The target is a BetI-type transcriptional repressor C-terminal domain-containing protein from Paraburkholderia, possibly a single domain of it.

Target sequence: MQLTLLYAQCYRDDNNYIIWAEARLHAMRDAKFRQHVNALCLQKRDMIAYFIEQLCERLNIQLPGPFADHALAVIALLDGILYFNMTMPNDLSNASAEAILSNVLTKMFCNAPVLTET

Starting minibinder sequence: MSEKERLKKMLKALKNDIFSANELFDALSNLYYAVAEKAKEDMDEAEKAIDEFYESEEYEEFQEMKEEAAEEWDEFLDKEFN

Here is the predicted structure of the unmutated complex.
Amino acid sequence: MQLTLLYAQCYRDDNNYIIWAEARLHAMRDAKFRQHVNALCLQKRDMIAYFIEQLCERLNIQLPGPFADHALAVIALLDGILYFNMTMPNDLSNASAEAILSNVLTKMFCNAPVLTET
Amino acid sequence: MSEKERLKKMLKALKNDIFSANELFDALSNLYYAVAEKAKEDMDEAEKAIDEFYESEEYEEFQEMKEEAAEEWDEFLDKEFN
């Protein structure tokens, strides 16, 4: 399944997660550094939101609320699942992580009420 | 390595992460999966729409904007941390 392949690619380099974690920890103590980390974070959000928007337009999918909020939710979900998979691997297998991702993303994009007037 | 150089390397690694192909794969996977679950009879249309986006002028412009942003960050980091 394409979702399974993309999940594996997202987690193929734990180094990226560790680098983000180190940067966020430093940003808690350094406001100027935090501004730069935040700027990068917002660009990540906006790029994912643009991609979601372009695909939703082509697929006639209407999402409730701003695309930026959906992009943040996707980022948060992926980061959280990776964090748990890394810190408690005996309690969250790769198969379980994929199942959680699949179920939550399905509800975000497929089970949301279709509100064409709202 | 100096603290300044360490922070520059951290920001450059973050920049490289967000302007790589991984974010495109994340967005594509999420949207493709949602479409496949919502409209099972429309799965061929969903795959066609995704393929058409990858071939579109919008995708090409998106890639160009990513390259420009990455270059701007490289220039900024050289100035700020040199």
């Amino acid at each position: 399944m394409q979702l399974t392949l993309l999940y594996a690619q997202c987690y193929r380099d734990d180094n990226n997660y560790i680098i983000w974690a180190e940067a966020r920890l430093h940003a808690m103590r350094d406001a100027k550094f935090r501004q730069h980390v935040n700027a990068l974070c917002l660009q990540k959000r906006d790029m994912i939101a643009y991609f979601i928007e372009q695909l939703c337009e082509r697929l006639n999918i209407q999402l409730p609320g701003p695309f930026a909020d959906h992009a943040l939710a996707v980022i948060a979900l992926l980061d959280g699942i990776l964090y748990f998979n890394m810190t408690m691997p005996n309690d969250l297998s790769n198969a379980s992580a994929e199942a959680i991702l699949s179920n939550v993303l399905t509800k975000m994009f497929c089970n949301a009420p279709v509100l064409t007037e709202t | 390595m100096s603290e300044k150089e360490r922070l520059k390397k951290m920001l450059k690694a973050l920049k490289n992460d967000i302007f790589s192909a991984n974010e495109l794969f994340d967005a594509l996977s999420n949207l493709y999966y949602a479409v496949a679950e919502k409209a099972k009879e429309d799965m061929d249309e969903a795959e066609k729409a995704i393929d058409e986006f990858y071939e579109s002028e919008e995708y090409e412009e998106f890639q160009e904007m990513k390259e420009e942003a990455a270059e701007e960050w490289d220039e900024f980091l050289d100035k700020e941390f040199n």

All structures and binding effects here are model predictions, and experiments might show something different.

The first mutant makes three changes to the starting binder, which serves as the template: L to Y at position 14, N to F at position 30 and E to D at position 80. L14, in helix 1, nestles among the target's I19, W20, A23, V37 and L40. N30, in helix 2, has no steady partner, and E80, in helix 4, forms a salt bridge with the target's K32. Predicted binding is much weaker, and the template stays as it is. The mutant cannot be placed on the target with confidence. Tyrosine may be too large and polar for the hydrophobic site around position 14, but the three effects cannot be separated.

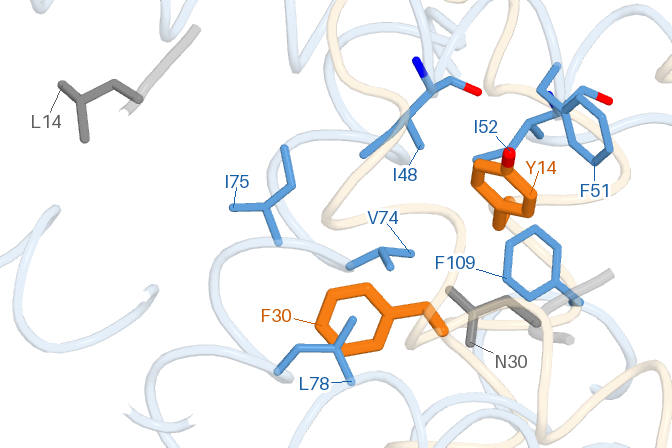
L to Y at position 14 and N to F at position 30, overlaid on the template's pose with target residues including I48, F51 and L78; old side chains are gray, new ones orange and target residues blue. These views use one predicted model apiece and draw its polar contacts as dashes; the description keeps to bonds found in a majority of the models.

The next mutant combines D to E at position 26, L to I at position 28 and Y to T at position 59. In helix 2, D26 grazes the target's L6, and L28 lies against the target's F51. Y59, in helix 4, makes no consistent contact. These changes leave predicted binding much weaker, with no reliable pose, and are dropped. Isoleucine and threonine both branch close to the backbone and suit a helix less well than the residues they replace, so the binder's own fold may be part of the problem.

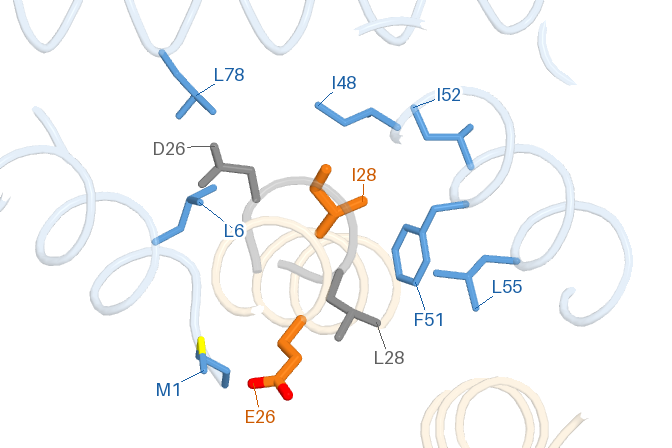
L to I at position 28 and D to E at position 26, with target residues including L6, I48, F51 and L55.

A single change follows, I to L at position 18, where the helix 1 isoleucine rests on the target's W20, L40 and K44. Although the two side chains are isomers, predicted binding is much weaker, and I18 is retained. No dependable arrangement of the complex emerges. Leucine branches one carbon farther from the backbone, which suggests that this site responds to shape as well as hydrophobicity.

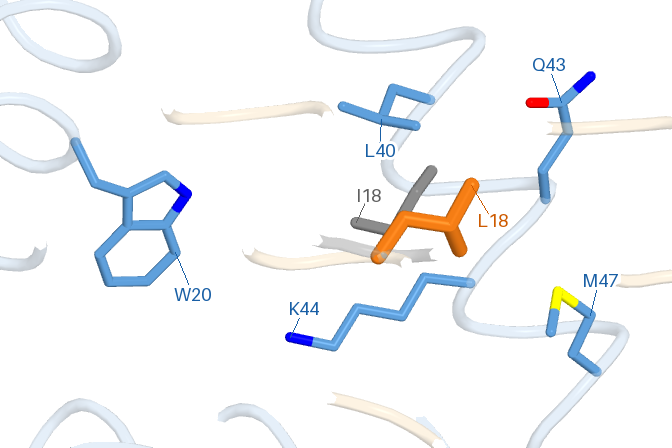
I to L at position 18, with the target's W20, L40, Q43, K44 and M47.

Another mutant carries only L to S at position 14, replacing the leucine that sits among the target's I19, W20, A23, V37 and L40. The result is much weaker predicted binding, so the leucine stays. The binder's position on the target becomes uncertain. A small, polar serine would leave this nonpolar patch poorly covered, and since the change stands alone, it marks L14 as a likely anchor.

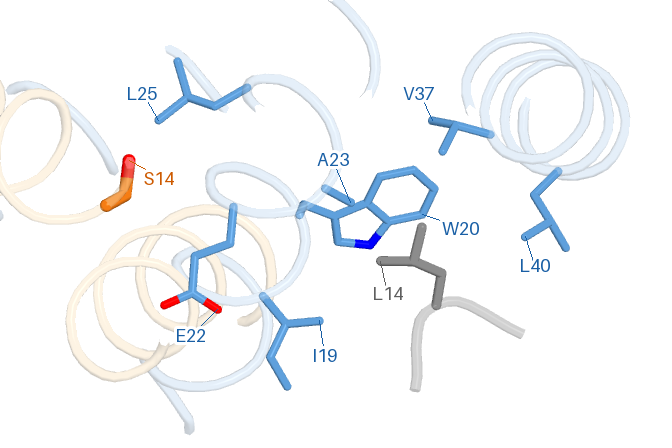
L to S at position 14, overlaid on the template's pose, with target residues including I19, W20, A23, V37 and L40.

In helix 2, L to K at position 28 alters the side chain that meets the target's F51. Binding is predicted to be much weaker, and the change is discarded. Again there is no trustworthy pose to inspect. A plausible cause is the cost of drawing a charged group out of water and into a largely hydrophobic contact.

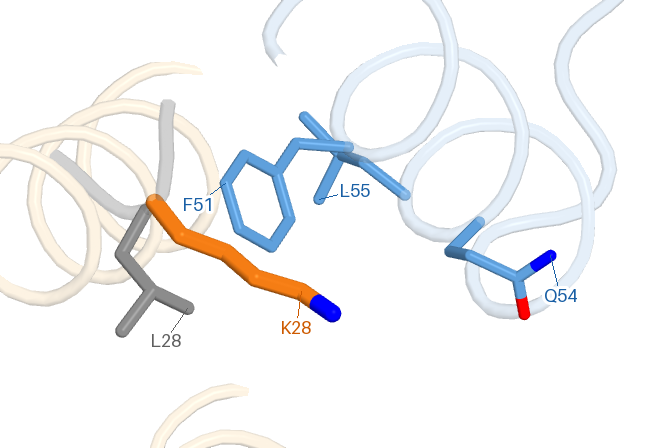
L to K at position 28, with the target's F51, Q54 and L55.

Nearby in the same helix, N to I at position 30 replaces an asparagine with no regular target contact. Predicted binding is stronger, and this mutant becomes the template. I30 packs against the target's L6, while the binder's L14 loses touch with the target's V37. The gain probably comes from giving a nonpolar surface near the target's N-terminus a nonpolar partner. The earlier mutant with phenylalanine here carried other changes, so it says little about how large this side chain can be.

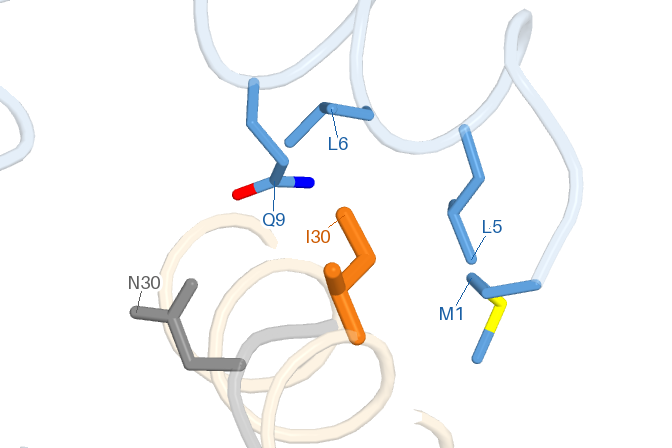
N to I at position 30, with the template overlaid on the mutant's pose, beside the target's M1, L5, L6 and Q9.

The template with I30 next receives R to Y at position 6, Y to G at position 32 and M to P at position 43. R6, in helix 1, only brushes the target's H26. Y32, in helix 2, hydrogen bonds to the backbone of the target's I52 and packs against its L55, C56, L59 and I61. M43, in helix 3, has no steady contact. Together the changes make predicted binding stronger, and all three pass into the new template.

Y6 now forms a hydrogen bond with the target's E22, and P43 has no more contact than the methionine had. G32 only skims the target's L59, I61 and F109, but the binder's V35 gains a contact with I61. Removing the large ring may let helix 2 settle differently, or the new hydrogen bond may make up for the lost packing. No single change can be given the credit.

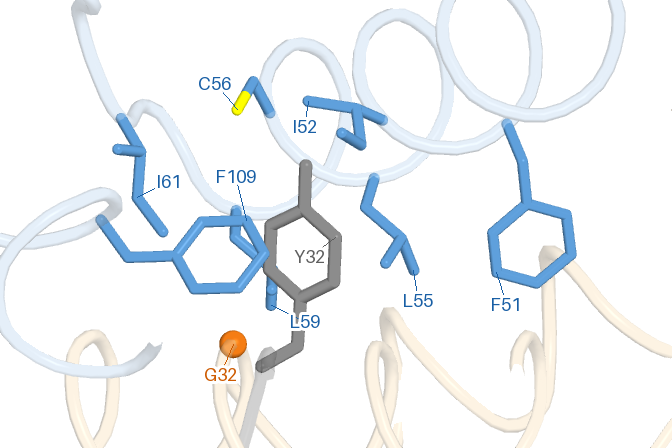
Y to G at position 32, with target residues including I52, L55, C56, L59, I61 and F109.

On this template, a mutant brings together L to M at position 7, E to K at position 23 and E to T at position 58. L7, in helix 1, touches the target's H26 and F33, and E23, in helix 2, lightly touches the target's Q9. E58, in helix 4, lies against the target's Q54 and forms a salt bridge with its R58. The mutant has weaker predicted binding and is set aside.

M7 keeps the leucine's partners, and K23 just reaches the target's N16. T58 still meets Q54 but has no charge to pair with the arginine. Elsewhere, the binder's E3 comes close to the target's like-charged D30, and a few packing contacts are exchanged. The lost salt bridge is a reasonable suspect, though it is not tested alone.

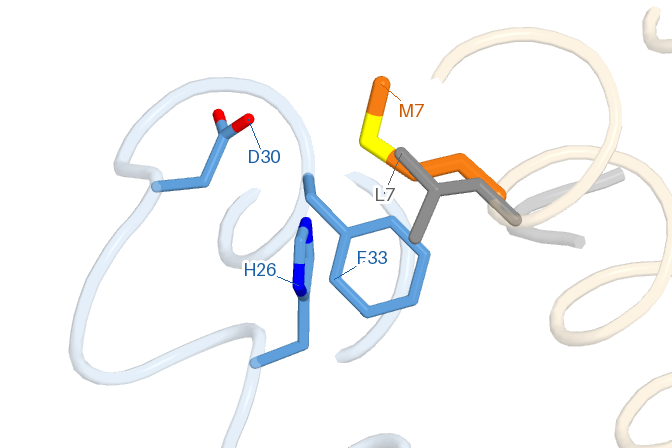
L to M at position 7, with the target's H26, D30 and F33.

The change I to N at position 30 restores the starting residue. In the present template, I30 lies against the target's M1, Q2, L3 and L5. Predicted binding becomes much weaker, so the isoleucine remains. The binder takes up a different pose, with N30 beside the target's C10 and I19. Isoleucine is thus favored over asparagine in two backgrounds, probably because its hydrophobic contact helps hold helix 2 against the start of the target chain.

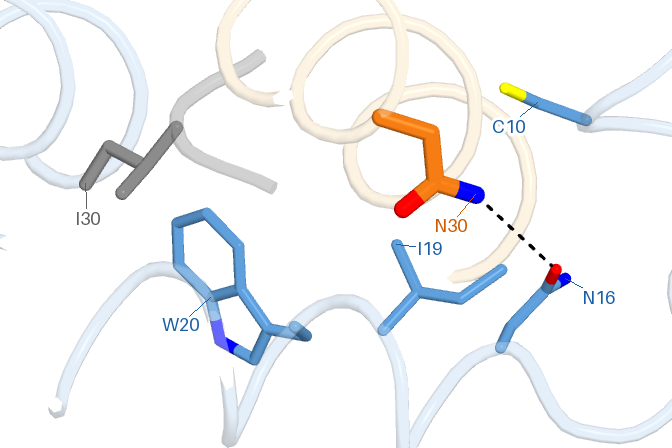
I to N at position 30, with the template overlaid on the mutant's pose, beside the target's C10, N16, I19 and W20.

Helix 1 then takes three changes: Y to K at position 6, L to Y at position 11 and L to W at position 14. Y6 supplies the hydrogen bond to the target's E22, L11 contacts the target's F33 and H36, and L14 sits on its I19, W20, A23 and L40. The combination gives much weaker predicted binding and is not kept.

The pose shifts. K6 lies against the target's F33, and Y11 scarcely reaches L40. W14 packs on the target's W20, L40 and M47 and hydrogen bonds to the backbone of L40, but the binder's D17 and I18 lose their hydrogen bond and packing, respectively, with W20. The larger rings may push the helix out of place. A new residue can make good contacts of its own while its neighbors lose theirs.

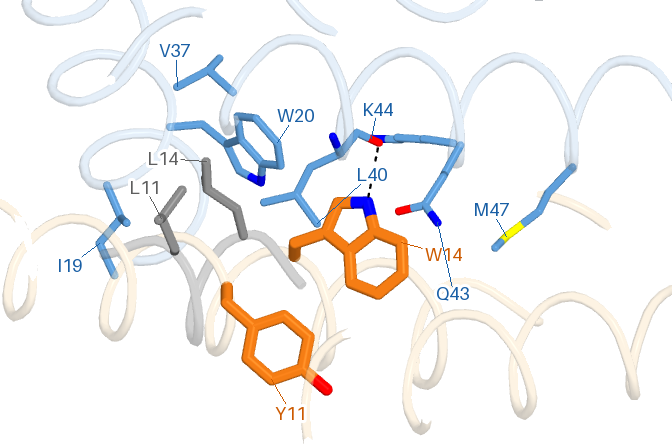
L to W at position 14 and L to Y at position 11, with target residues including I19, W20, L40 and M47.

L to Y at position 31 concerns a helix 2 leucine that sits among the target's L3, L105 and F109. With tyrosine there, predicted binding is weaker, and the template is unchanged. The binder adopts another pose, in which Y31 has no consistent target contact. The site seems to suit a compact aliphatic group better than a rigid ring ending in a hydroxyl.

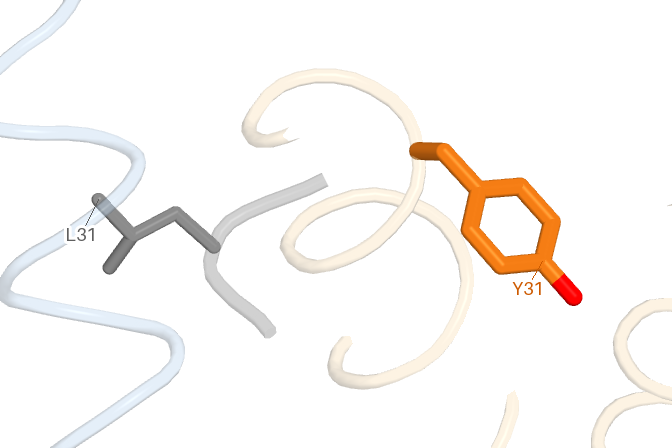
L to Y at position 31, with the template overlaid on the mutant's pose and no target residue near enough to be drawn.

One residue along, G to F at position 32 puts a ring where glycine makes only glancing contact with the target's L59, I61 and F109. Predicted binding is about the same, and the template keeps its glycine. F32 packs against the target's I52, L55, C56, I61 and F109, covering much of the surface that the original tyrosine did. The contacts do not explain why this brings no gain. They do suggest that the position tolerates very different sizes, and that losing an aromatic ring was not in itself the source of the earlier improvement.

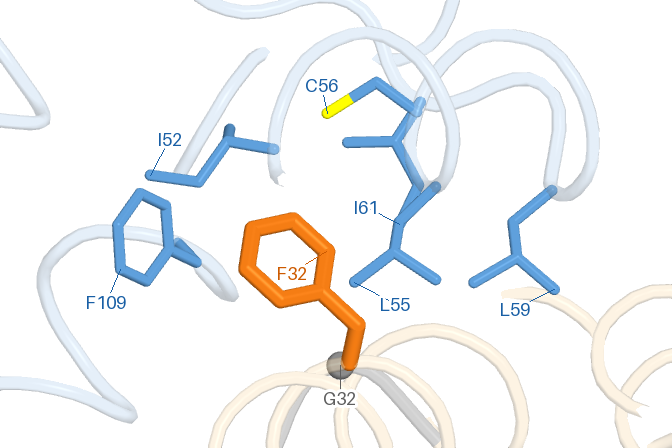
G to F at position 32, with the target's I52, L55, C56, L59, I61 and F109.

A further mutant has A to I at position 13, A to M at position 36 and M to L at position 65. A13, in helix 1, meets the target's I19, and A36, in helix 2, meets its L59. M65, in helix 4, grazes the target's M47. Here predicted binding is much weaker, and none of the changes is adopted. In the altered pose, I13 and L65 have no steady partners, and M36 lies on the target's F33, a different part of the surface. The alanines may mark close approaches with little spare room, although neither is changed alone.

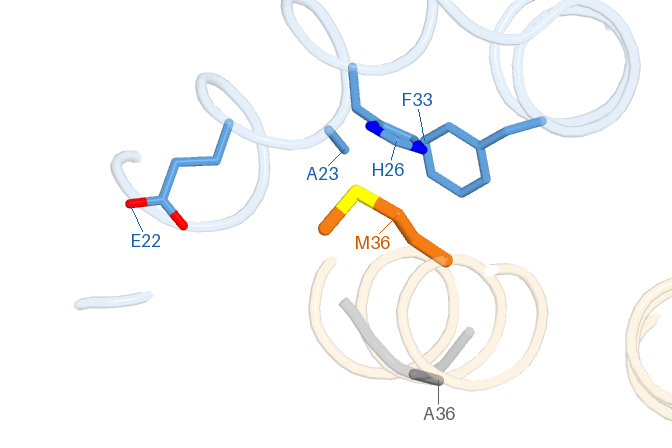
A to M at position 36, with the template overlaid on the mutant's pose, beside the target's E22, A23, H26 and F33.

D to V at position 17 replaces a helix 1 aspartate that hydrogen bonds to the target's N16 and W20, packs against N16 and forms a salt bridge with the target's K44. Weaker predicted binding follows, and D17 is kept. Valine preserves only the packing against N16, and small gains and losses of contact appear elsewhere. The likely cost is the polar network, since a hydrocarbon side chain can neither accept hydrogen bonds nor balance the lysine's charge.

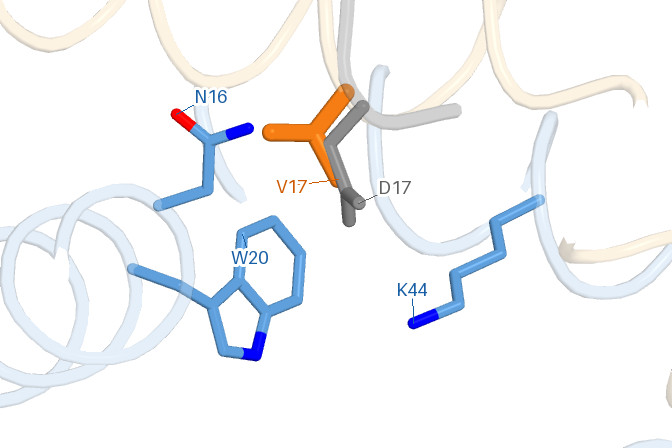
D to V at position 17, with the target's N16, W20 and K44.

The following mutant contains L to I at position 11, F to V at position 25 and F to I at position 53. L11 contacts the target's F33 and H36. F25, in helix 2, covers the target's M47, I48 and F51, and F53, in helix 3, lies against its F51, Q54, L55 and R58. The prediction is for weaker binding, so the template stands.

I11 adds a contact with the target's L40, and I53 keeps the phenylalanine's partners, but V25 reaches only F51. The binder's L24 and L28 pick up the target's M47 and I48, respectively, while the binder's E58 loses both its packing on Q54 and its salt bridge with the target's R58. Smaller side chains may fill this region less completely, and the missing charge pair could add to the loss.

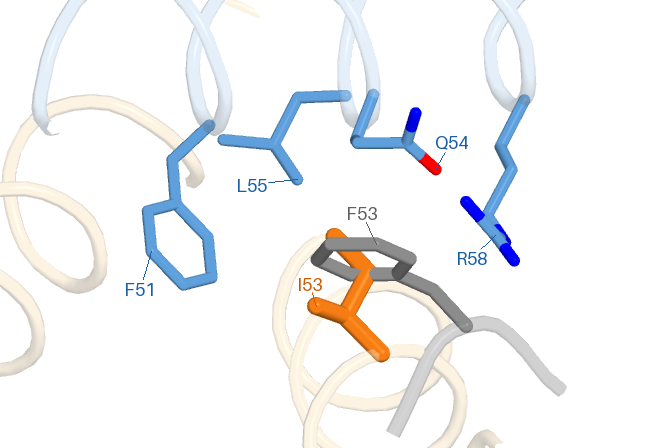
F to I at position 53, with the target's F51, Q54, L55 and R58.

L to E at position 11, F to L at position 19 and D to Y at position 26 make up another mutant. Besides the contacts of L11 with the target's F33 and H36, these changes involve F19, which rests on the target's Q43 and M47 from helix 1, and D26, which brushes the target's L5. Predicted binding is much weaker, and the mutant is dropped. It has no convincing placement on the target. A carboxylate beside F33 could be costly, as could the loss of the ring at position 19, but the cause remains unresolved.

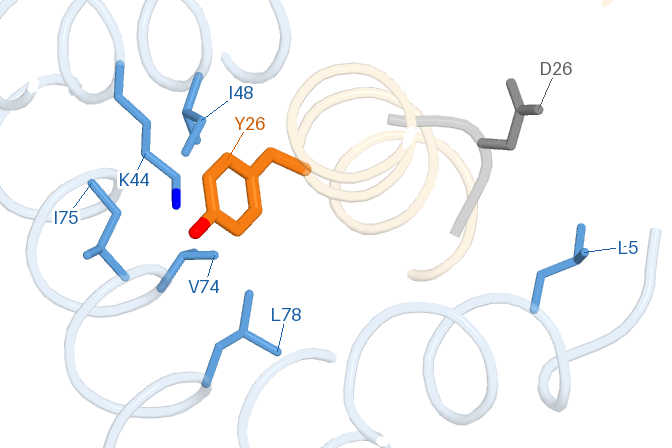
D to Y at position 26, overlaid on the template's pose, with target residues including L5, K44, I48 and L78.

K to Q at position 15 removes the charge from a helix 1 residue that makes only slight contact with the target's L40. The effect on predicted binding is large: it is much weaker, and K15 stays. Q15 touches L40 just as lightly. The binder's L14 regains the target's V37, while the binder's D17 and V35 lose their packing on the target's N16 and I61, respectively. These modest differences do not account for so large a loss.

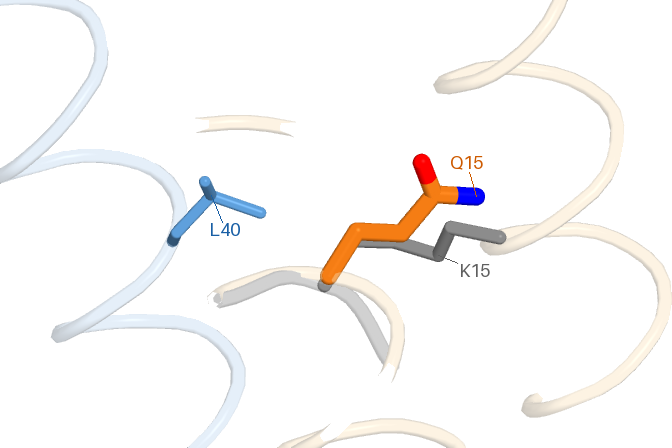
K to Q at position 15, with the target's L40.

Three helices are altered at once by M to E at position 10, L to I at position 24 and F to L at position 62. M10, in helix 1, packs against the target's E22, A23 and F33. L24, in helix 2, meets the target's I48 and L78, and F62, in helix 4, lies on its M47, Y50 and F51. This mutant's predicted binding is much weaker, and the template is retained.

The binder docks differently, with E10 against the target's L55, I24 grazing its M47 and L62 lacking a steady partner. In the template's pose, E10 would bring a negative charge near the target's E22 and into a mostly nonpolar contact. That may drive the rearrangement, though reduced packing at the other positions could also contribute.

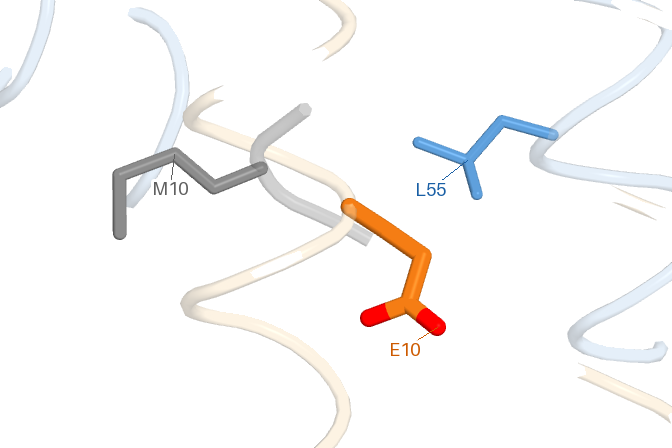
M to E at position 10, with the template overlaid on the mutant's pose, beside the target's L55.

Near the end of helix 4, E to K at position 80 reverses the charge of the residue that forms a salt bridge with the target's K32. Predicted binding is weaker, and the glutamate is kept. K80 sits close to K32, so an attraction is replaced by a probable repulsion.

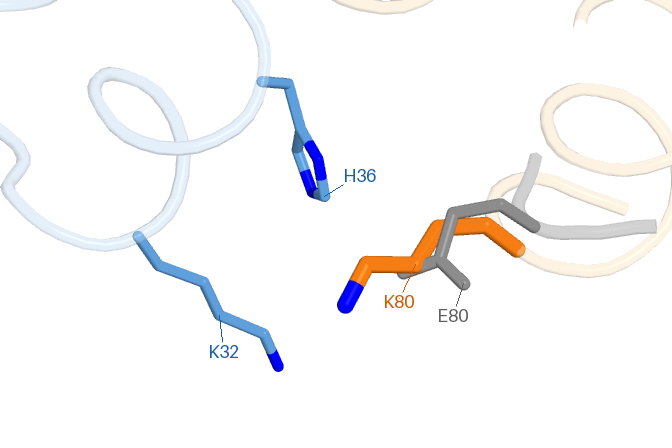
E to K at position 80, with the target's K32 and H36.

The best design overall carries R to Y at position 6, N to I at position 30, Y to G at position 32 and M to P at position 43. Its predicted binding is much stronger than that of the starting binder, and its interface is modelled with confidence.

Final minibinder sequence: MSEKEYLKKMLKALKNDIFSANELFDALSILGYAVAEKAKEDPDEAEKAIDEFYESEEYEEFQEMKEEAAEEWDEFLDKEFN

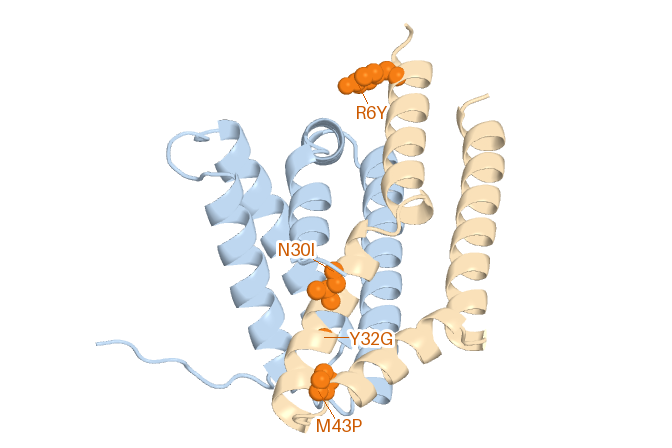
The whole final complex, with the target in pale blue, the binder in pale orange and the side chains that differ from the start as orange spheres.

Against this target, the predictions favor a broad hydrophobic interface built from closely fitting side chains. In helix 1, the binder's L14 and I18 cover the target's surface around W20 and L40. Serine at position 14 is strongly disfavored, as is even leucine at position 18. In helix 2, the binder's L28 meets the target's F51, I30 covers the target's N-terminal residues, and L31 fits among its L3, L105 and F109. Aliphatic residues are favored at these positions, and lysine at 28, asparagine at 30 and tyrosine at 31 are best avoided.

The binder's F19, F25, F53 and F62 line the target helix from Q43 to R58, and its M10 and L11 cover the target's F33. Mutants that alter these residues have weaker predicted binding, though always with several changes at once. The same caution applies to enlarging the binder's A13 and A36. Position 32 accepts glycine and phenylalanine about equally, so more contact is not automatically better.

Among polar contacts, the predictions favor acidic residues facing the target's basic ones: the binder's D17 with K44 and the hydrogen bond donors N16 and W20, its E80 with K32 and, less certainly, its E58 with R58. The binder's Y6 offers a hydrogen bond to the target's E22, although its separate value is unknown, and the binder's K15 is preferred to glutamine for reasons the contacts do not reveal. The main things to avoid are charges in the hydrophobic contacts, extra bulk where the fit is already close, and changes that remove or reverse the salt bridges.